# Side-chain replacements in a minibinder against Acidocella ThiS

The binder covers a stretch of β-strand surface and neighboring loops on the thiamine biosynthesis protein ThiS, from an unclassified Acidocella. This surface mixes nonpolar side chains with acidic and basic ones. The 92-residue minibinder meets it mainly through its first and fourth helices.

Target sequence: MGKTLTFFRRNLKGTTLTKLRLNVNDEPREVTAGASVAELLAELGLDTRKVAVERNREIVPRSTYAKVRLAEGDALEIVHFIGGG

Starting binder: QVRVPAERGRRRLRVLAAYYLDPNEPEYRALFEKLDALFADIFERLGKRSGDGYVALESFLEAFPELESVVRKMPGTTPEQFRKNAISVLRQ

All structures and binding effects described here are computed predictions, not measurements. Each candidate is made from, and compared with, the best design so far, called the current lead.

## Val15→Ala

Predicted binding is essentially unchanged after Val15→Ala, and the starting design remains the current lead. In the binder's first helix, Val15 rests against target Ala52, Val53, Glu54, Glu77 and Val79. The smaller alanine only grazes target Ala52, Glu54 and Ile59. New contacts elsewhere, including a salt bridge from binder Arg11 to target Glu54, may offset the loss.

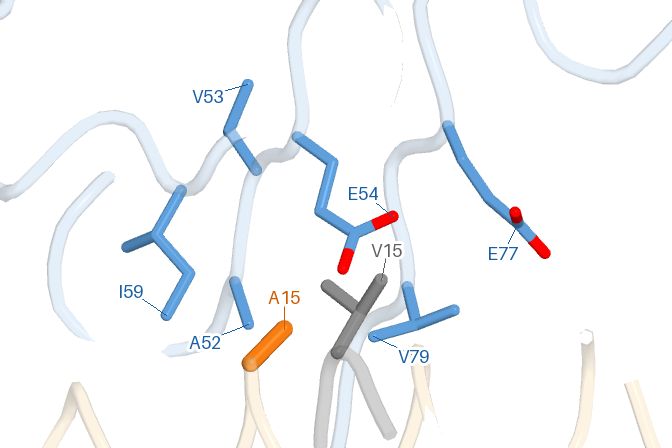
Val15→Ala, with the old side chain gray, the new one orange, and target Ala52, Val53, Glu54, Ile59, Glu77 and Val79 blue. In every panel, a dashed line is a polar contact in that particular model; the discussion ignores those that don't recur across predictions.

## Arg12→Asn

Arg12→Asn weakens predicted affinity and is dropped. Binder Arg12, also in the first helix, forms a salt bridge with target Glu77, hydrogen-bonds to Asn25 and the Ile78 backbone, and lies against Val79. Asparagine retains only the Val79 contact. A short, neutral side chain probably suits this acidic neighborhood less well than a long, positive one.

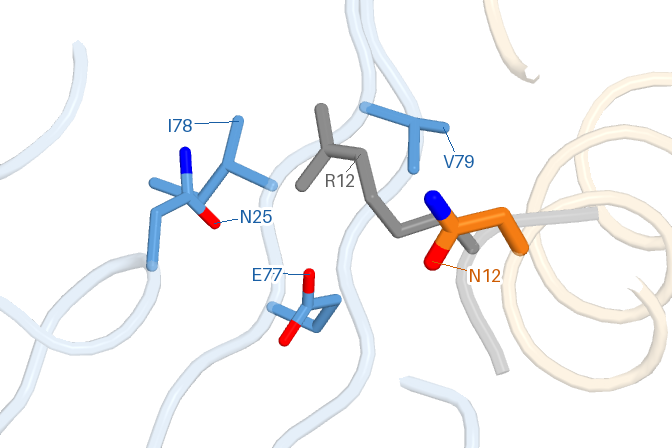
Arg12→Asn beside target Asn25, Glu77, Ile78 and Val79.

## Tyr19→Phe

The modelled verdict on Tyr19→Phe is an impaired binder, so tyrosine stays. In the binder's first helix, Tyr19 hydrogen-bonds to target Arg62 and the Arg49 backbone, while its ring leans on Arg62 and Phe81. Phenylalanine keeps those ring contacts and adds target Ala52, but loses the hydrogen bonds. The missing hydroxyl is the likely cost.

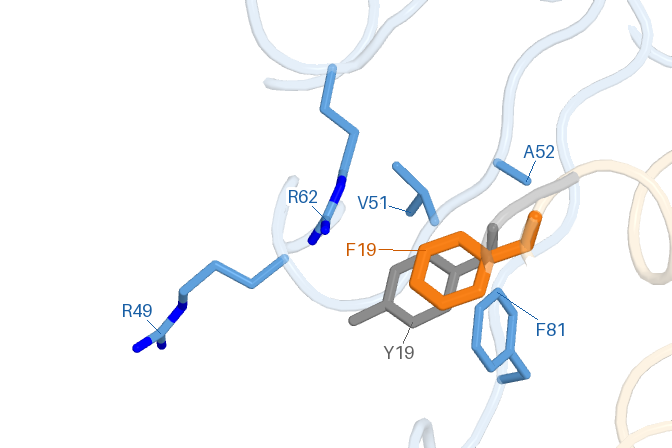
Tyr19→Phe among target Arg49, Val51, Ala52, Arg62 and Phe81.

## Leu16→Asn

As a variant of the current lead, Leu16→Asn is expected to bind about equally well and is not adopted. Binder Leu16 reaches target Phe81 from the first helix, whereas asparagine merely brushes Val79 and Phe81. Binder Tyr19 also loses its hydrogen bond to target Arg62. The contacts do not explain why these losses are tolerated.

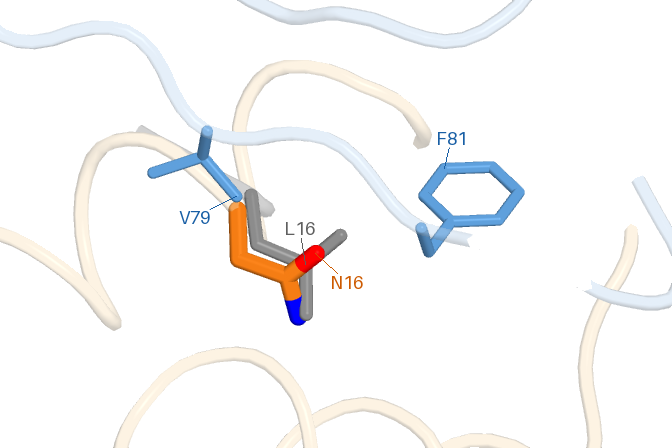
Leu16→Asn near target Val79 and Phe81.

## Arg8→Met

According to the structural model, Arg8→Met decreases binding, and the current lead stands. Binder Arg8, early in the first helix, forms salt bridges with target Asp26 and Glu77 and touches Asn25. Methionine is long but uncharged, and it finds no lasting partner. This acidic patch appears to call for a positive charge.

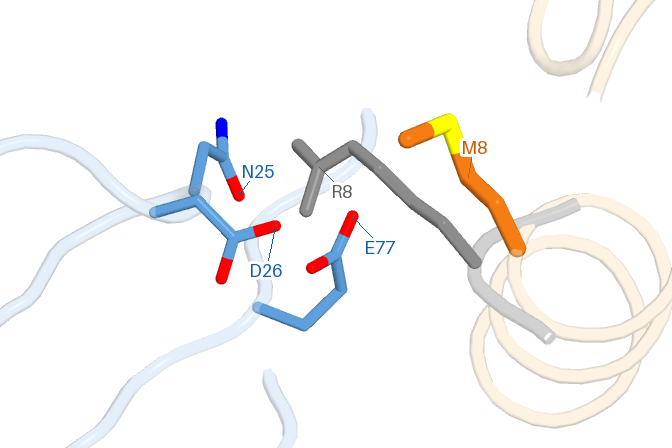
Arg8→Met near target Asn25, Asp26 and Glu77.

## Leu16→Val

In silico, affinity declines with Leu16→Val, which is set aside. Valine still meets target Phe81, but binder Val15 loses contact with target Glu54 and Glu77, and binder Arg12 loses its hydrogen bond to the target's Ile78 backbone. Since asparagine is tolerated here, reduced size alone is an unlikely cause. Valine's branching next to the backbone may instead disturb how the helix sits.

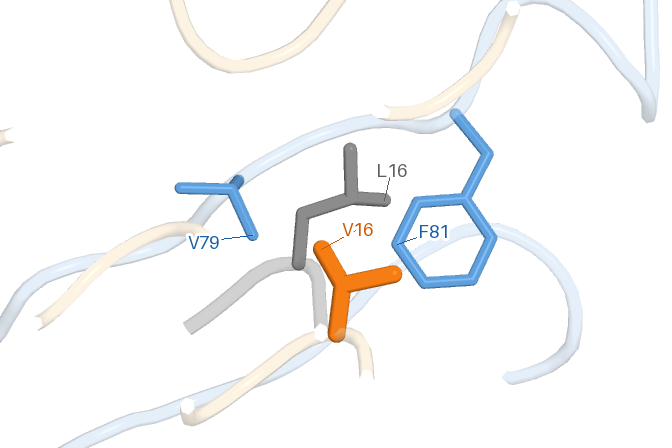
Leu16→Val near target Val79 and Phe81.

## Arg11→Tyr and Tyr19→Ser

Predicted binding is reduced after Arg11→Tyr and Tyr19→Ser, and neither is kept. Binder Arg11, in the first helix, lies against target Glu54 and Glu77, close to the like charge of Arg57. Tyrosine trades those contacts for packing and a hydrogen bond with Arg57. Binder Ser19 retains only target Phe81, giving up the links to Arg49 and Arg62. That loss echoes Tyr19→Phe, but this candidate cannot separate its two replacements.

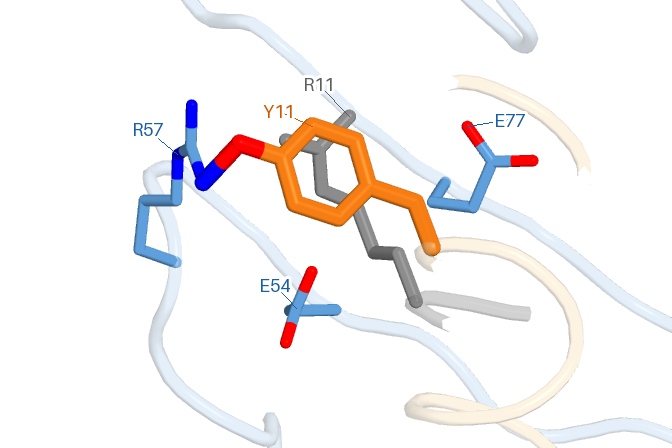
Arg11→Tyr beside target Glu54, Arg57 and Glu77.

## Val15→Ile

Val15→Ile improves predicted affinity and becomes the current lead. Isoleucine keeps all of valine's target partners and also reaches Ile59. Elsewhere, binder Arg11 gains a salt bridge with target Glu54, binder Tyr19 settles against target Arg49, and binder Asp22 meets target Pro61. The extra carbon plausibly fills the space over the strands better. Given the neutral alanine result, however, the benefit does not simply track size.

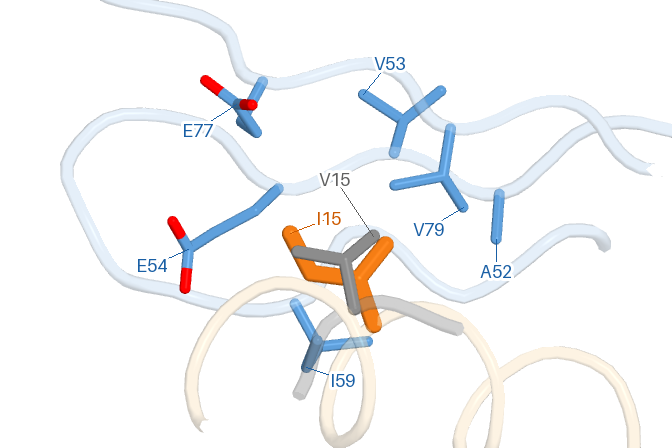
Val15→Ile among target Ala52, Val53, Glu54, Ile59, Glu77 and Val79.

## Arg8→Lys

The modelled verdict on Arg8→Lys is an improved binder, which takes over as the current lead with Ile15 retained. In the Ile15 background, binder Arg8 pairs only with target Glu77, while lysine bridges to both Asp26 and Glu77. Together with the methionine result, this suggests that charge matters and that lysine's compact charged tip fits the acidic patch better in this setting.

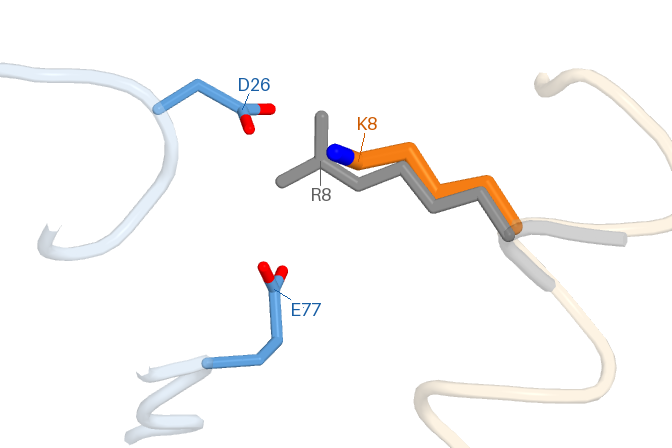
Arg8→Lys beside target Asp26 and Glu77.

## Asn85→Arg

Asn85→Arg is expected to bind about as well as the current lead and is not taken up. In the binder's fourth helix, Asn85 touches target Phe81 and hydrogen-bonds to the backbone of Ile82 and Gly83. Arginine keeps the Phe81 and Gly83 interactions. Binder Ser88 picks up the bond to Ile82, and binder Lys84 meets target Gly84, so the exchange looks roughly even.

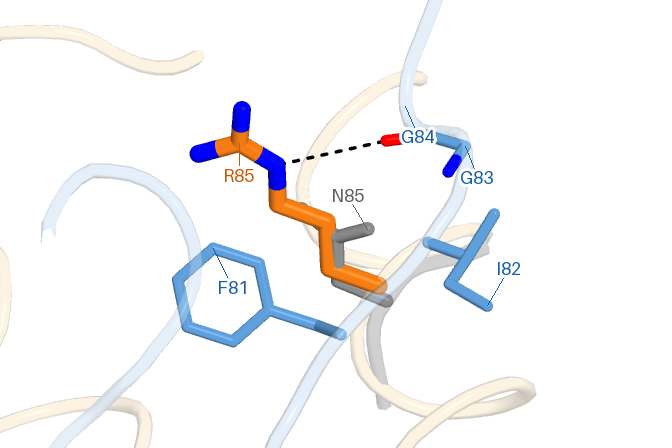
Asn85→Arg beside target Phe81, Ile82, Gly83 and Gly84.

## Arg12→Lys and Lys84→Glu

According to the structural model, Arg12→Lys with Lys84→Glu leaves binding largely unaffected, and the current lead stays. Binder Lys12 still lies against target Val79 but lacks arginine's salt bridge to Glu77. In the fourth helix, binder Lys84 only skims target Ile82, and glutamate makes no persistent contact. Unless the replacements offset each other, length or positive charge at position 12 may matter more than that particular bridge.

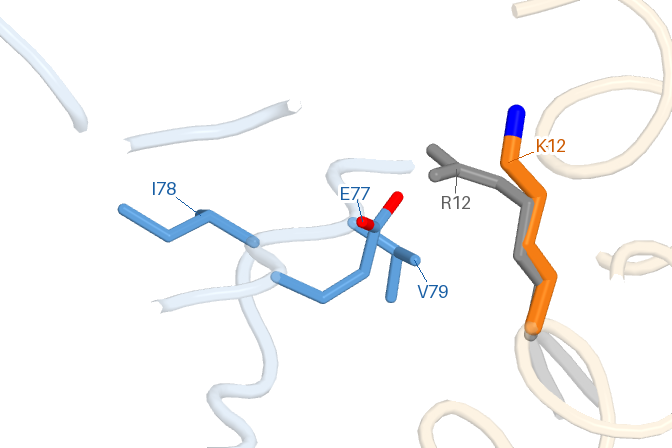
Arg12→Lys near target Glu77, Ile78 and Val79.

## Arg14→Leu

In silico, affinity falls with Arg14→Leu, so arginine is retained. Binder Arg14 extends from the first helix to form a salt bridge with target Glu54. Leucine cannot pair with a carboxylate and gains no stable nonpolar contact in return. The lost charge pair probably accounts for the decline.

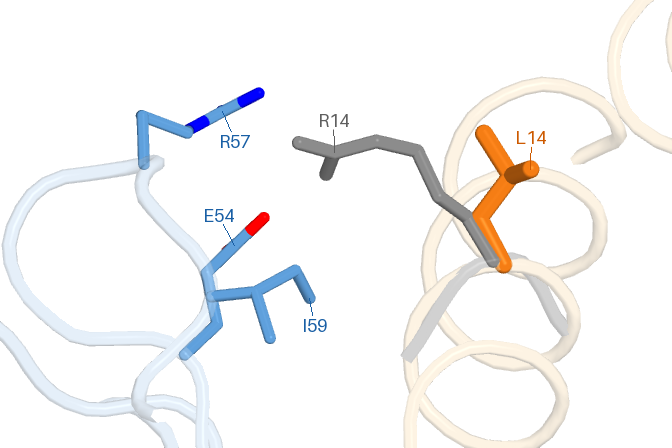
Arg14→Leu near target Glu54, Arg57 and Ile59.

## Ala18→Gly and Asn85→Arg

Predicted binding improves after Ala18→Gly and Asn85→Arg, and both enter the current lead. Binder Ala18 touches target Ile59 from the first helix, a contact that glycine nearly abandons. Binder Arg85 keeps target Phe81 but not asparagine's backbone hydrogen bonds. Meanwhile, binder Tyr19 gains target Ala52, binder Phe32 reaches target Ile59, and binder Lys84 meets target Gly84.

Asn85→Arg alone is neutral in the same background, which points to Gly18 or to the combination. Removing the methyl group may let neighboring side chains settle closer, but Gly18 is not examined on its own.

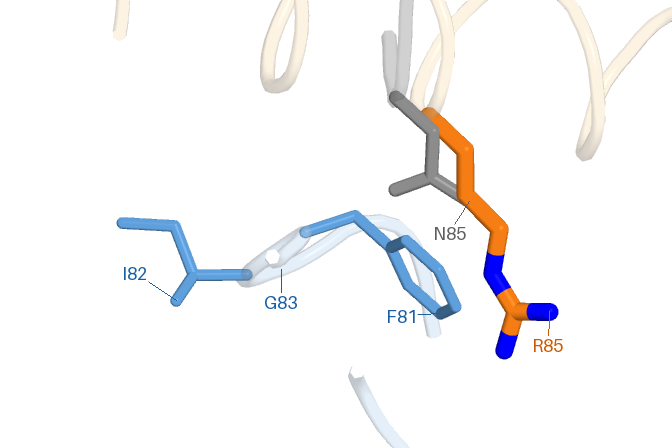
Asn85→Arg beside target Phe81, Ile82 and Gly83.

## Glu33→Lys and Arg83→Met

Glu33→Lys with Arg83→Met leaves predicted affinity about where it is, and neither is carried forward. These binder positions, in the second and fourth helices respectively, have no sustained contact with the target before or after replacement. That probably explains the tolerance, although binder Lys84 does lose touch with target Gly84.

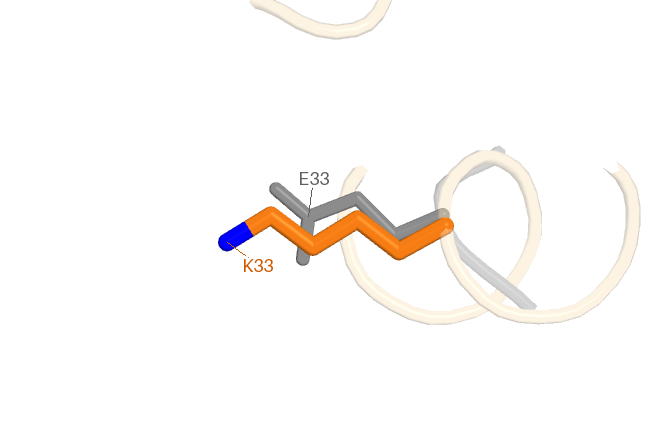
Glu33→Lys, with no target residue close enough to be drawn.

## Pro23→Met

The modelled verdict on Pro23→Met is a poorer binder, and proline stays. Binder Pro23 lies in the loop after the first helix, against target Ile59. Methionine loses this contact, and binder Asp22 loses target Pro61. Proline's rigid ring may hold the loop in a shape that serves both.

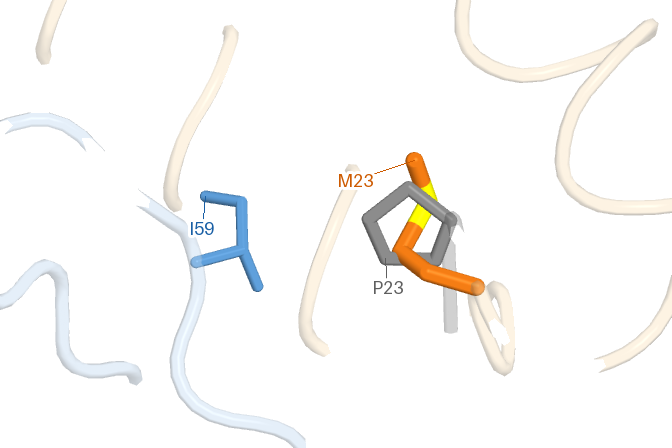
Pro23→Met near target Ile59.

## Gln81→Asp

Gln81→Asp is expected to match the current lead and is not adopted. In the fourth helix, binder Gln81 hydrogen-bonds to the backbone of target Gly85. The shorter aspartate instead rests against target Gly84 and Gly85, while binder Arg85 gains hydrogen bonds to the target backbone at Gly83 and Gly85. The target's glycine-rich tail is probably flexible enough to accept either arrangement.

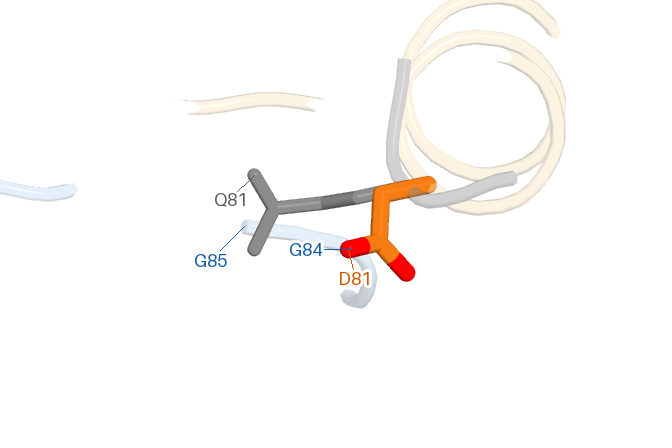
Gln81→Asp beside target Gly84 and Gly85.

## Tyr19→Phe and Asp22→Phe

According to the structural model, Tyr19→Phe with Asp22→Phe decreases binding sharply, and both are discarded. Binder Phe19 still touches target Ala52, Arg62 and Phe81, but loses Val51 and the hydrogen bonds to Arg49 and Arg62. In the loop, binder Phe22 keeps aspartate's contact with target Pro61 and adds Ile59, which binder Pro23 no longer reaches. The earlier Tyr19→Phe result implicates the hydroxyl. The bulky Phe22 may add to the cost, but its share is not isolated.

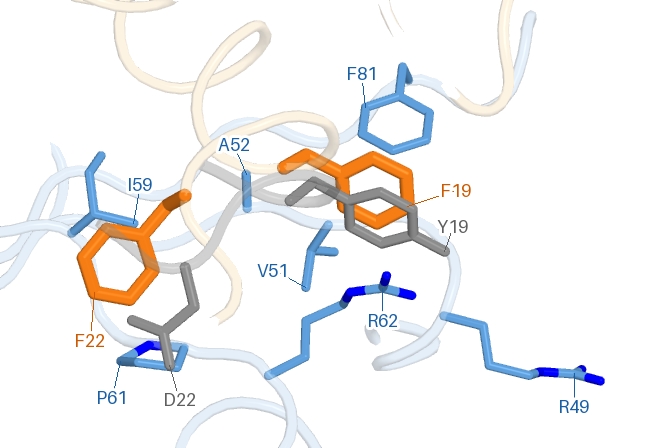
Tyr19→Phe and Asp22→Phe among target Arg49, Val51, Ala52, Ile59, Pro61, Arg62 and Phe81.

## Ala56→Ser

In silico, the affinity of Ala56→Ser is on par with the current lead, which is retained. Position 56 lies in the binder's second strand, where neither side chain engages the target. Binder Gln92 gains a hydrogen bond to the target's Ile78 backbone, without evident benefit.

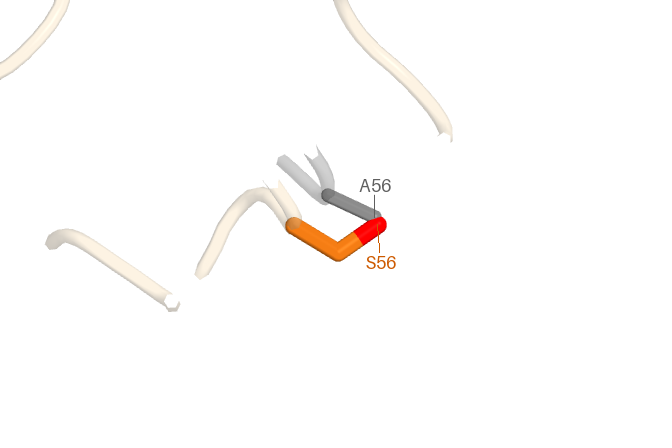
Ala56→Ser, with no target residue close enough to be drawn.

## The resulting design

The best design carries Arg8→Lys, Val15→Ile, Ala18→Gly and Asn85→Arg. It is predicted to bind far better than the start, and its interface is modelled with confidence.

Final binder: QVRVPAEKGRRRLRILAGYYLDPNEPEYRALFEKLDALFADIFERLGKRSGDGYVALESFLEAFPELESVVRKMPGTTPEQFRKRAISVLRQ

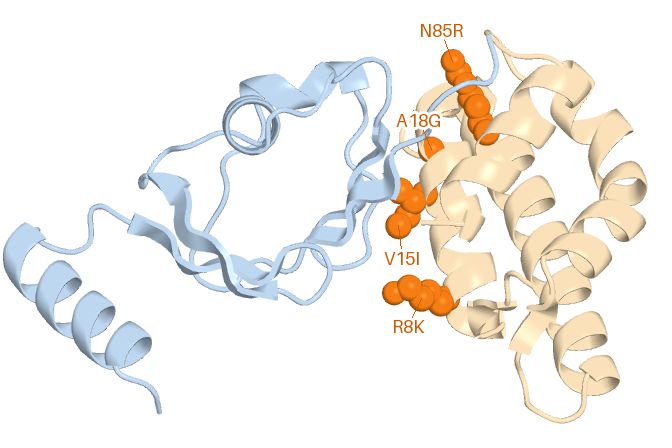
The whole final complex, with the target pale blue, the binder pale orange, and side chains that differ from the start as orange spheres.

## What this target wants from a binder

The predictions favor an interface carried by the binder's first helix. Isoleucine suits binder position 15, spanning the target surface from Ala52 and Ile59 to Val79. Position 19 calls for tyrosine, which combines ring contact with target Phe81 and hydrogen bonds to Arg62 and the Arg49 backbone. Every candidate lacking it is predicted to bind less well.

The target's Asp26, Glu54 and Glu77 favor long, positive side chains on that helix. Binder Arg14 pairs with Glu54, as does Arg11, while position 12 takes arginine or apparently lysine. Lysine is preferred at position 8, although its salt bridges do not persist in the final model. Neutral replacements at 8, 12 and 14 are best avoided, as is valine at 16.

Around target Ile59, the predictions favor keeping binder Pro23 and using Gly18, whose benefit is seen only together with Arg85. The fourth helix covers target Val79, Phe81 and the glycine-rich tail, and accepts varied polar side chains at binder positions 81, 84 and 85. The replacements at binder positions 33, 56 and 83, which do not engage the target, offer no predicted gain.